User: The target is UPF0102 protein J4N83_03035 from a Chloroflexota bacterium: MTRSRKSLGAFGESYAVALLTRSGYRVLSRNVRLTSGEIDIVARDGETLVFVEVRTRQSDRFGSPEESVTRAKAQRLIDLGHEYVQAHDVTSEEWRIDVVALEVDRKGNVTRADLIKSAVG

The starting nanobody, numbered sequentially like the target, is: QVQLQESGGGLVQAGGSLRLSCAGSGRTDGSYIYAWFRQAPGKEREFVSSILTDGDFPVYRDSVKGRFTIARDNAANAVYLQMNSLKPEDTAVYYCAALSIETYKDYWGQGTQVTVSS

Co-folded model of the target and the binder:
């Protein structure tokens, strides 16, 4: 399970980069490690700096509840965003947090792909 | 419609190398994620590696990083997986896939067997 989740996460990030690029984003970095954690993808949507959280799940149950970003997870993402902009001297720039939510079946087909702008904050 | 055919599988001793090829045919009308997945008997299919149409953003599962290299050749409409330092745990059927985000259609090859003996 843990090994499968790491493999699924890597695939999910690859899919997210393609989805963001098709949506007009310019991807700058992946897996940016900071003191307080890691940002999955850093990108630009026009002039806006965007931190993208990628959520990838393998669907194995009918009617599974939609997973939402918890308040604790949302705050962690906000803190990471502030840390990033301070570390890169871009504190005066507009920025936001988007989510890419993916569901993948057991054969590897993507059954759901959502880009949710301003999903946090 | 995209059709994919894998080749290059076989039997190799641990520590050896293989190069898988995935030849594509048909029309590609946009951006694809080209990916390798693998499936061992009794296990779920798992992601191995991916690359975008233009050869950008190669991604690898952790257990193959540093040993496997994915490459895209747009002129040949092909995707390759160079597999070095092979381990018995790499034994599986390897599938090539082209995943279209524009049409939401995924195309899969039939698979090629890779067997790594100790």

Reply: All structures and binding outcomes here are computed predictions, not experimental measurements.

User: I can only afford variants that improve binding. Does valine in place of the binder's Glu102, which rests against target Arg22 from CDR3, qualify?

Reply: It doesn't; predicted binding is flat, so the baseline stays. Valine also rests against Arg22, which suggests that a negative charge adds little at this position.

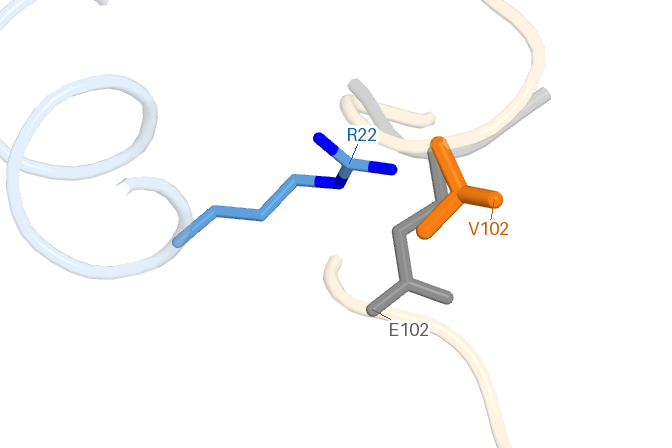
Valine in place of Glu102 beside target Arg22, with the old side chain gray, the new one orange and target residues blue. Each close-up shows one of several predicted models, with close polar atoms joined by dashes; the text counts only contacts that most of the models share.

User: Binder Ile33 touches target Tyr15 and Ala18, and binder Asp106 hydrogen-bonds to the backbone of target Val110. Do lysine in place of Ile33 and serine in place of Asp106 make the association less stable?

Reply: Yes, it is predicted to be far less stable, and both are dropped. The variant cannot be placed reliably. Burying lysine's charge against a nonpolar patch is a plausible cause, but serine may contribute too.

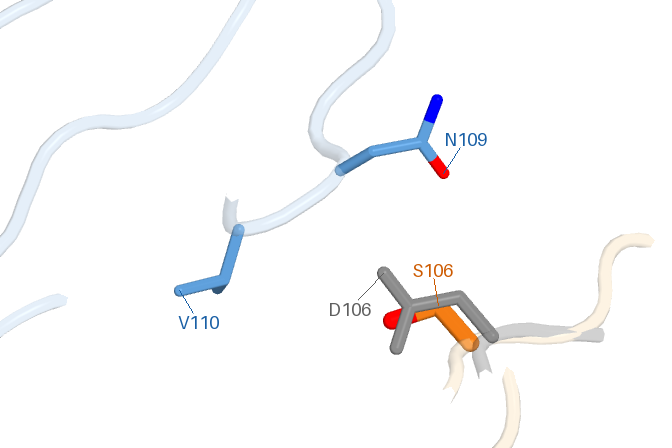
Serine in place of Asp106, overlaid on the baseline pose near target Asn109 and Val110.

User: In CDR2, Ser50 hydrogen-bonds to target Ser14, and Val59 touches target Ala10 and Ser14. How does lysine in place of Ser50, with isoleucine in place of Val59, fare against the baseline?

Reply: It fares far worse in the predictions and is discarded. No dependable binding arrangement emerges. Both side chains grow, so they may crowd the target helix, though their effects cannot be separated.

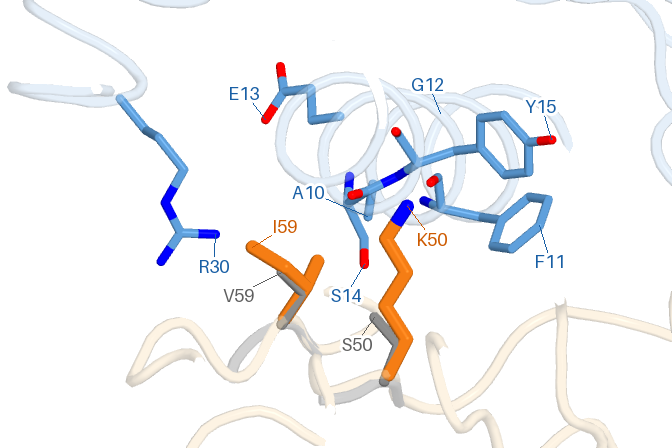
Lysine in place of Ser50 and isoleucine in place of Val59, overlaid on the baseline pose near target Ala10, Phe11 and Ser14.

User: Binder Phe57 lies against target Val17, Val27 and Arg30. Would arginine in its place help or hurt?

Reply: It is predicted to hurt, so phenylalanine stays. The new contacts are uncertain, but arginine probably gives up nonpolar packing while bringing a like charge near Arg30.

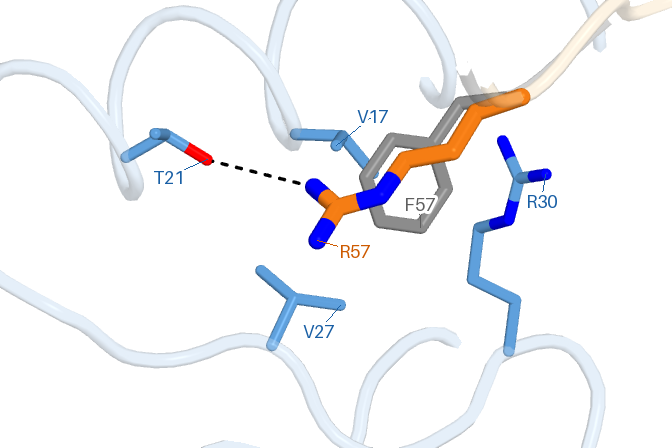
Arginine in place of Phe57, with target Val17, Thr21, Val27 and Arg30.

User: Does tryptophan in place of Val59, the binder residue against target Ala10 and Ser14, earn a place in my budget?

Reply: It doesn't; predicted binding falls sharply, and valine stays. The modelled complex is unreliable. Small target residues let the binder approach closely here, likely leaving no room for a bulky ring.

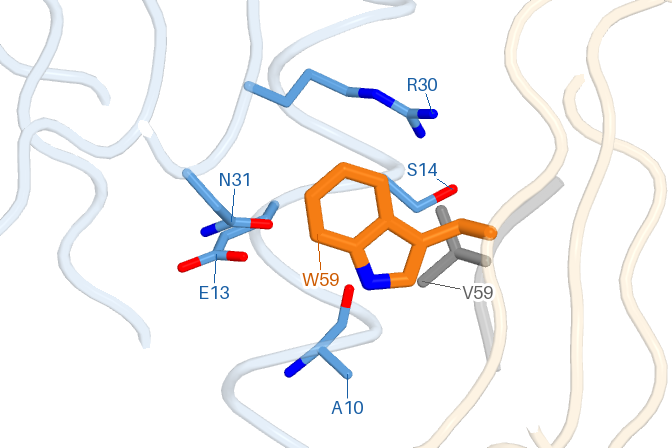
Tryptophan in place of Val59, with target Ala10, Glu13, Ser14 and Arg30.

User: Leu52 in CDR2 touches target Ala18. Does aspartate in its place destabilize the association?

Reply: Yes, the computed association is much less stable, so leucine remains. There is no trustworthy structure to inspect. Presumably a carboxylate pays to shed its water and gets nothing back from alanine's methyl group.

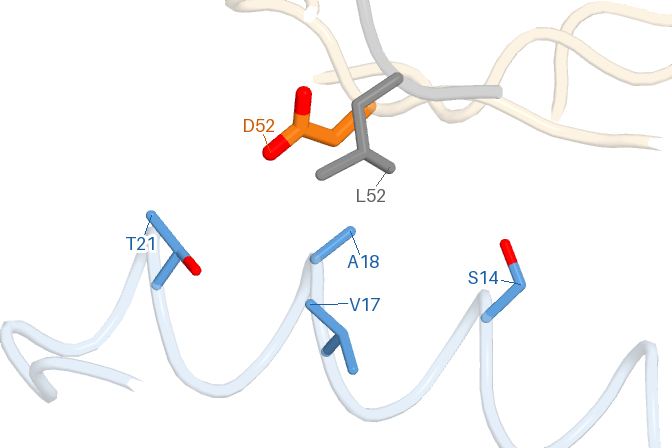
Aspartate in place of Leu52, with target Ser14, Val17, Ala18 and Thr21.

User: How does arginine in place of binder Val59 fare, at that same contact with target Ala10 and Ser14?

Reply: It is predicted to fare far worse, leaving the baseline unchanged. Its placement is unresolved. Target Glu13 is nearby, but offering it an opposite charge does not rescue the variant. Every larger residue tried here accompanies a steep loss, consistent with a tight space.

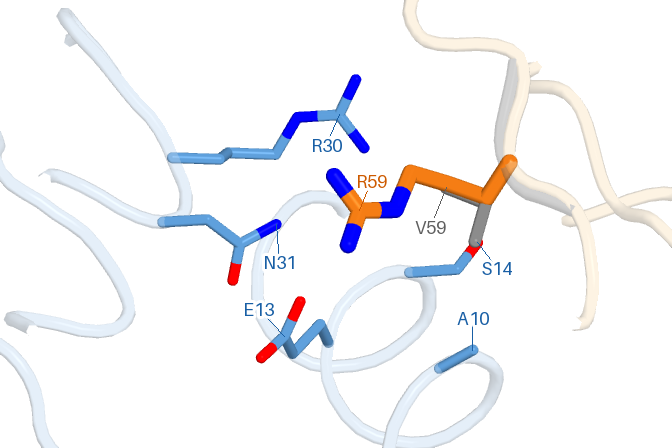
Arginine in place of Val59, overlaid on the baseline pose near target Ala10, Glu13, Ser14 and Arg30.

User: Would asparagine in place of binder Asp106, which hydrogen-bonds to the backbone of target Val110, help or hurt?

Reply: It helps predicted binding and joins the baseline. Asn106 lies against target Asn109, without that hydrogen bond at this step. Binder Ile101 gains contact with target Leu19, while binder Phe47 loses its packing against target Ser7 and binder Pro58 its backbone bond to target Arg30. A neutral amide may be easier to bury against this loop than a charge.

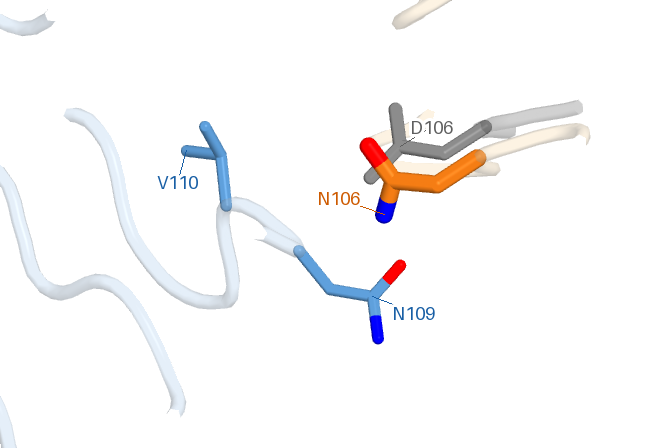
Asparagine in place of Asp106, with target Asn109 and Val110.

User: Tyr32 in CDR1 makes no consistent contact with the target. Does aspartate in its place qualify as an improvement?

Reply: It qualifies; predicted binding goes up, and it is carried forward. Asp32 meets target Arg22 in a salt bridge. The likely benefit is that an idle position now complements a target charge.

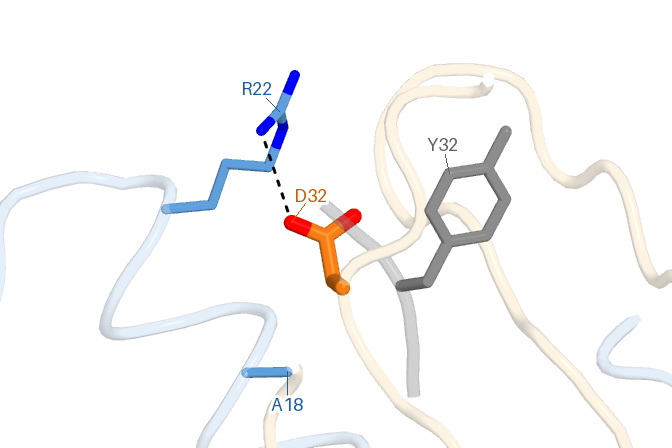
Aspartate in place of Tyr32, with target Ala18 and Arg22.

User: This step puts leucine in place of Gly55 and isoleucine in place of Pro58, both in CDR2. The glycine has no lasting target contact, and the proline's backbone bonds to target Arg30 in some predictions. Is the association less stable?

Reply: No, it is predicted to be more stable, and both are kept. Leu55 reaches target Thr21, Ile58 only grazes Arg30, and binder Phe57 loses contact with target Val27. The gain could come from the added packing or from freeing the backbone of proline's constraint.

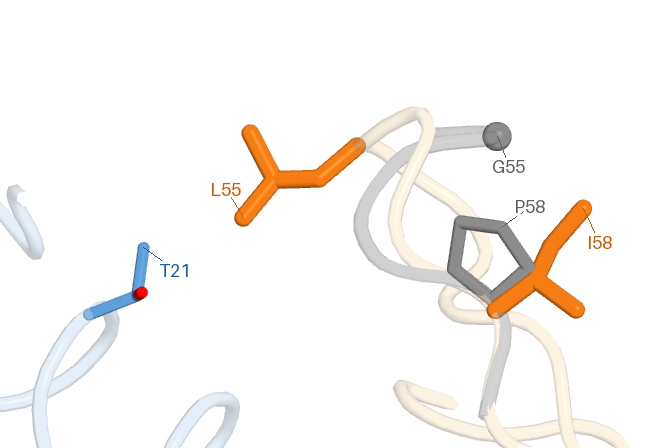
Isoleucine in place of Pro58 and leucine in place of Gly55, with target Thr21.

User: Leu99 in CDR3 now touches target Phe11 and Tyr15. How does phenylalanine in its place fare?

Reply: It fares better in the predictions and becomes part of the baseline. Phe99 keeps both aromatic neighbors and also reaches target Val110. The larger ring probably fills the nonpolar space between the target's helix and loop more completely.

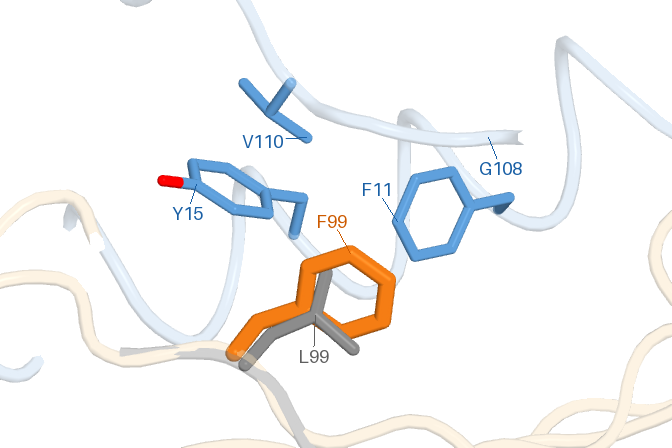
Phenylalanine in place of Leu99, with target Phe11, Tyr15, Gly108 and Val110.

User: Binder Leu52 currently sits against target Val17 and Ala18. Would tryptophan in its place help or hurt?

Reply: It is expected to hurt and is not kept. Tryptophan touches target Ala18 and Thr21 but loses Val17. Together with the aspartate result, this suggests the site prefers a nonpolar side chain of moderate size.

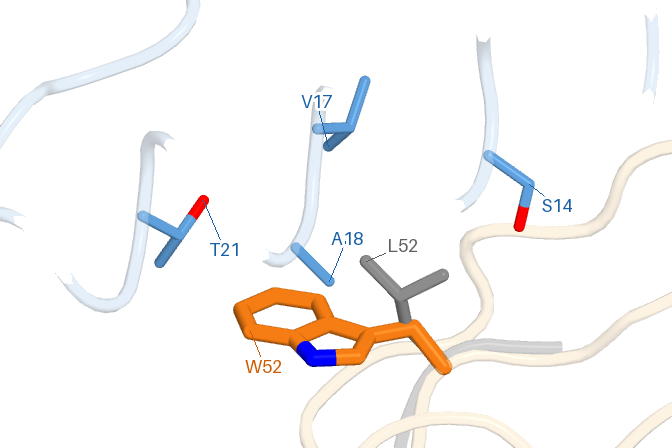
Tryptophan in place of Leu52, with target Ser14, Val17, Ala18 and Thr21.

User: Is tyrosine in place of binder Phe57, now against target Val17 and Arg30, worth my budget?

Reply: It isn't; computed binding is flat, and phenylalanine stays. Tyrosine preserves those contacts and adds a hydrogen bond to Arg30, which may merely replace bonds to water. Given the loss with arginine, the aromatic ring seems to be what matters.

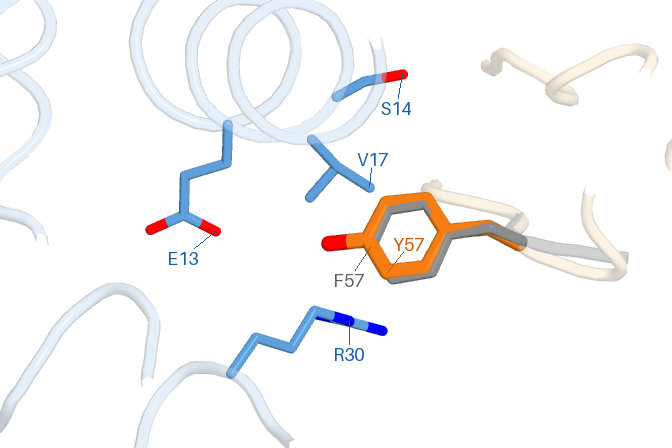
Tyrosine in place of Phe57, with target Glu13, Ser14, Val17 and Arg30.

User: Next the binder takes asparagine in place of Ile58, isoleucine in place of Ser100, valine in place of Ile101 and leucine in place of Tyr104. Ile58 grazes target Arg30, Ser100 grazes target Tyr15, and Ile101 touches target Tyr15, Ala18, Leu19 and Arg22. Tyr104 lies against target Thr111 and Arg112, hydrogen-bonding to their backbone and that of Ala113. Does the association become less stable?

Reply: No, the modelled association becomes more stable, and all four are carried forward. Leu104 trades the hydrogen bonds for packing along target Val110 through Ala113. Val101 keeps the same neighbors, Ile100 still only brushes Tyr15, and Asn58 has no persistent contact. Target Arg22 gains a salt bridge with binder Asp54 and loses one with binder Glu102. A better fit at Leu104 is plausible, but no substitution can be credited individually.

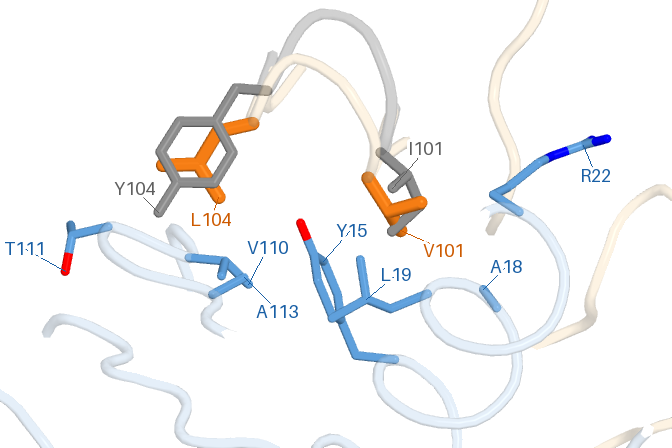
Leucine in place of Tyr104 and valine in place of Ile101, with target Tyr15, Leu19, Arg22, Val110 and Ala113.

User: Binder Leu55 now only skims target Val17 and Thr21, while binder Glu102 rests against target Arg22. How does glycine in place of Leu55, with glutamine in place of Glu102, fare?

Reply: It is predicted to fare about equally, so neither is adopted. Gly55 makes no regular contact, while Gln102 stays against Arg22 and hydrogen-bonds to its backbone. Unless the effects cancel, neither the leucine nor the glutamate's charge seems to contribute much.

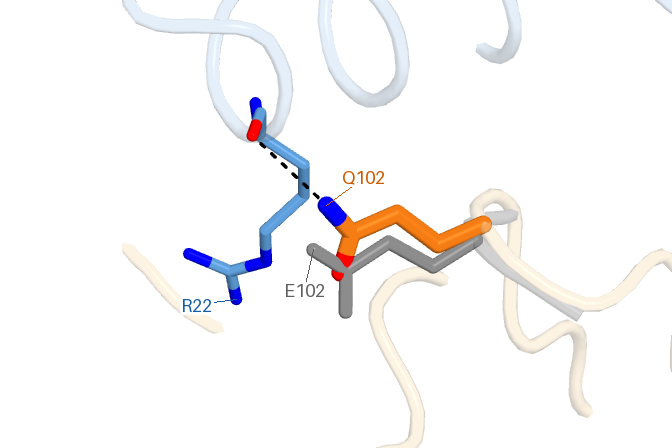
Glutamine in place of Glu102, with target Arg22.

User: Would arginine in place of binder Leu55, with its light touch on target Val17 and Thr21, help or hurt?

Reply: Neither, really, by prediction, and the baseline holds. Arg55 hydrogen-bonds to Thr21, but the salt bridge from binder Asp54 to target Arg22 disappears, possibly offsetting the gain.

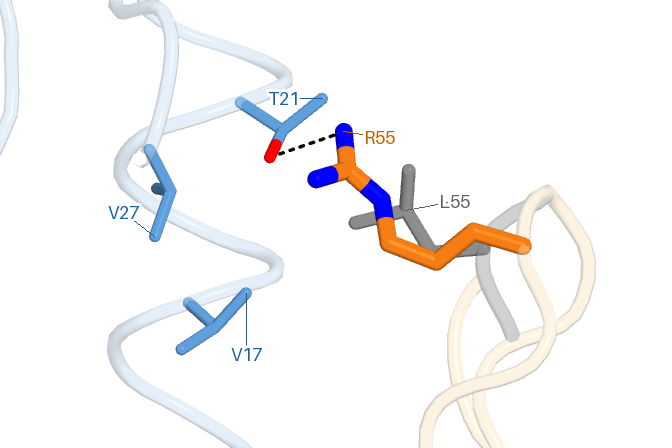
Arginine in place of Leu55, with target Val17, Thr21 and Val27.

User: Which design is best overall?

Reply: It is the baseline carrying Asp32, Leu55, Asn58, Phe99, Ile100, Val101, Leu104 and Asn106. It is predicted to bind far better than the starting nanobody, with a confidently modelled interface.

Its sequence is: QVQLQESGGGLVQAGGSLRLSCAGSGRTDGSDIYAWFRQAPGKEREFVSSILTDLDFNVYRDSVKGRFTIARDNAANAVYLQMNSLKPEDTAVYYCAAFIVETLKNYWGQGTQVTVSS

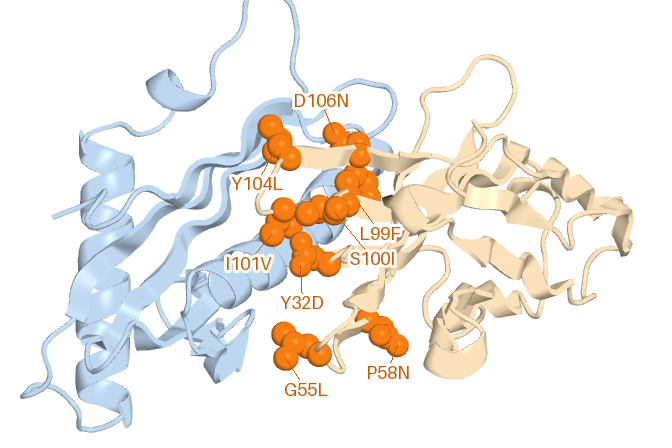
The whole final complex, with the target pale blue, the binder pale orange and side chains that differ from the start as orange spheres.

User: What does this target want from a binder?

Reply: The predictions favor well-fitted nonpolar side chains along the target helix. Binder Phe99 spans target Phe11, Tyr15 and the loop residue Val110, while binder Ile33 and Val101 cover target Tyr15 and Ala18. Near target Val17, they favor a medium-sized leucine at binder position 52 and an aromatic ring at 57. Opposite target Ser14, binder Ser50 and Val59 appear best kept small.

Around that core, they favor an acid at binder position 32 for target Arg22, and a neutral amide at 106, which in the final model touches target Asn109 and bonds to the backbone of target Val110. Binder Leu104 and framework residues Phe37, Arg45 and Trp108 also line that target loop and the adjoining strand, though their individual worth is untested. Binder positions 55 and 102 seem tolerant.

The predictions disfavor bulk at binder position 59, aspartate or tryptophan at 52, arginine at 57, and possibly lysine at 33 or 50, each seen only in a pair. An added hydrogen bond does not by itself ensure better predicted binding.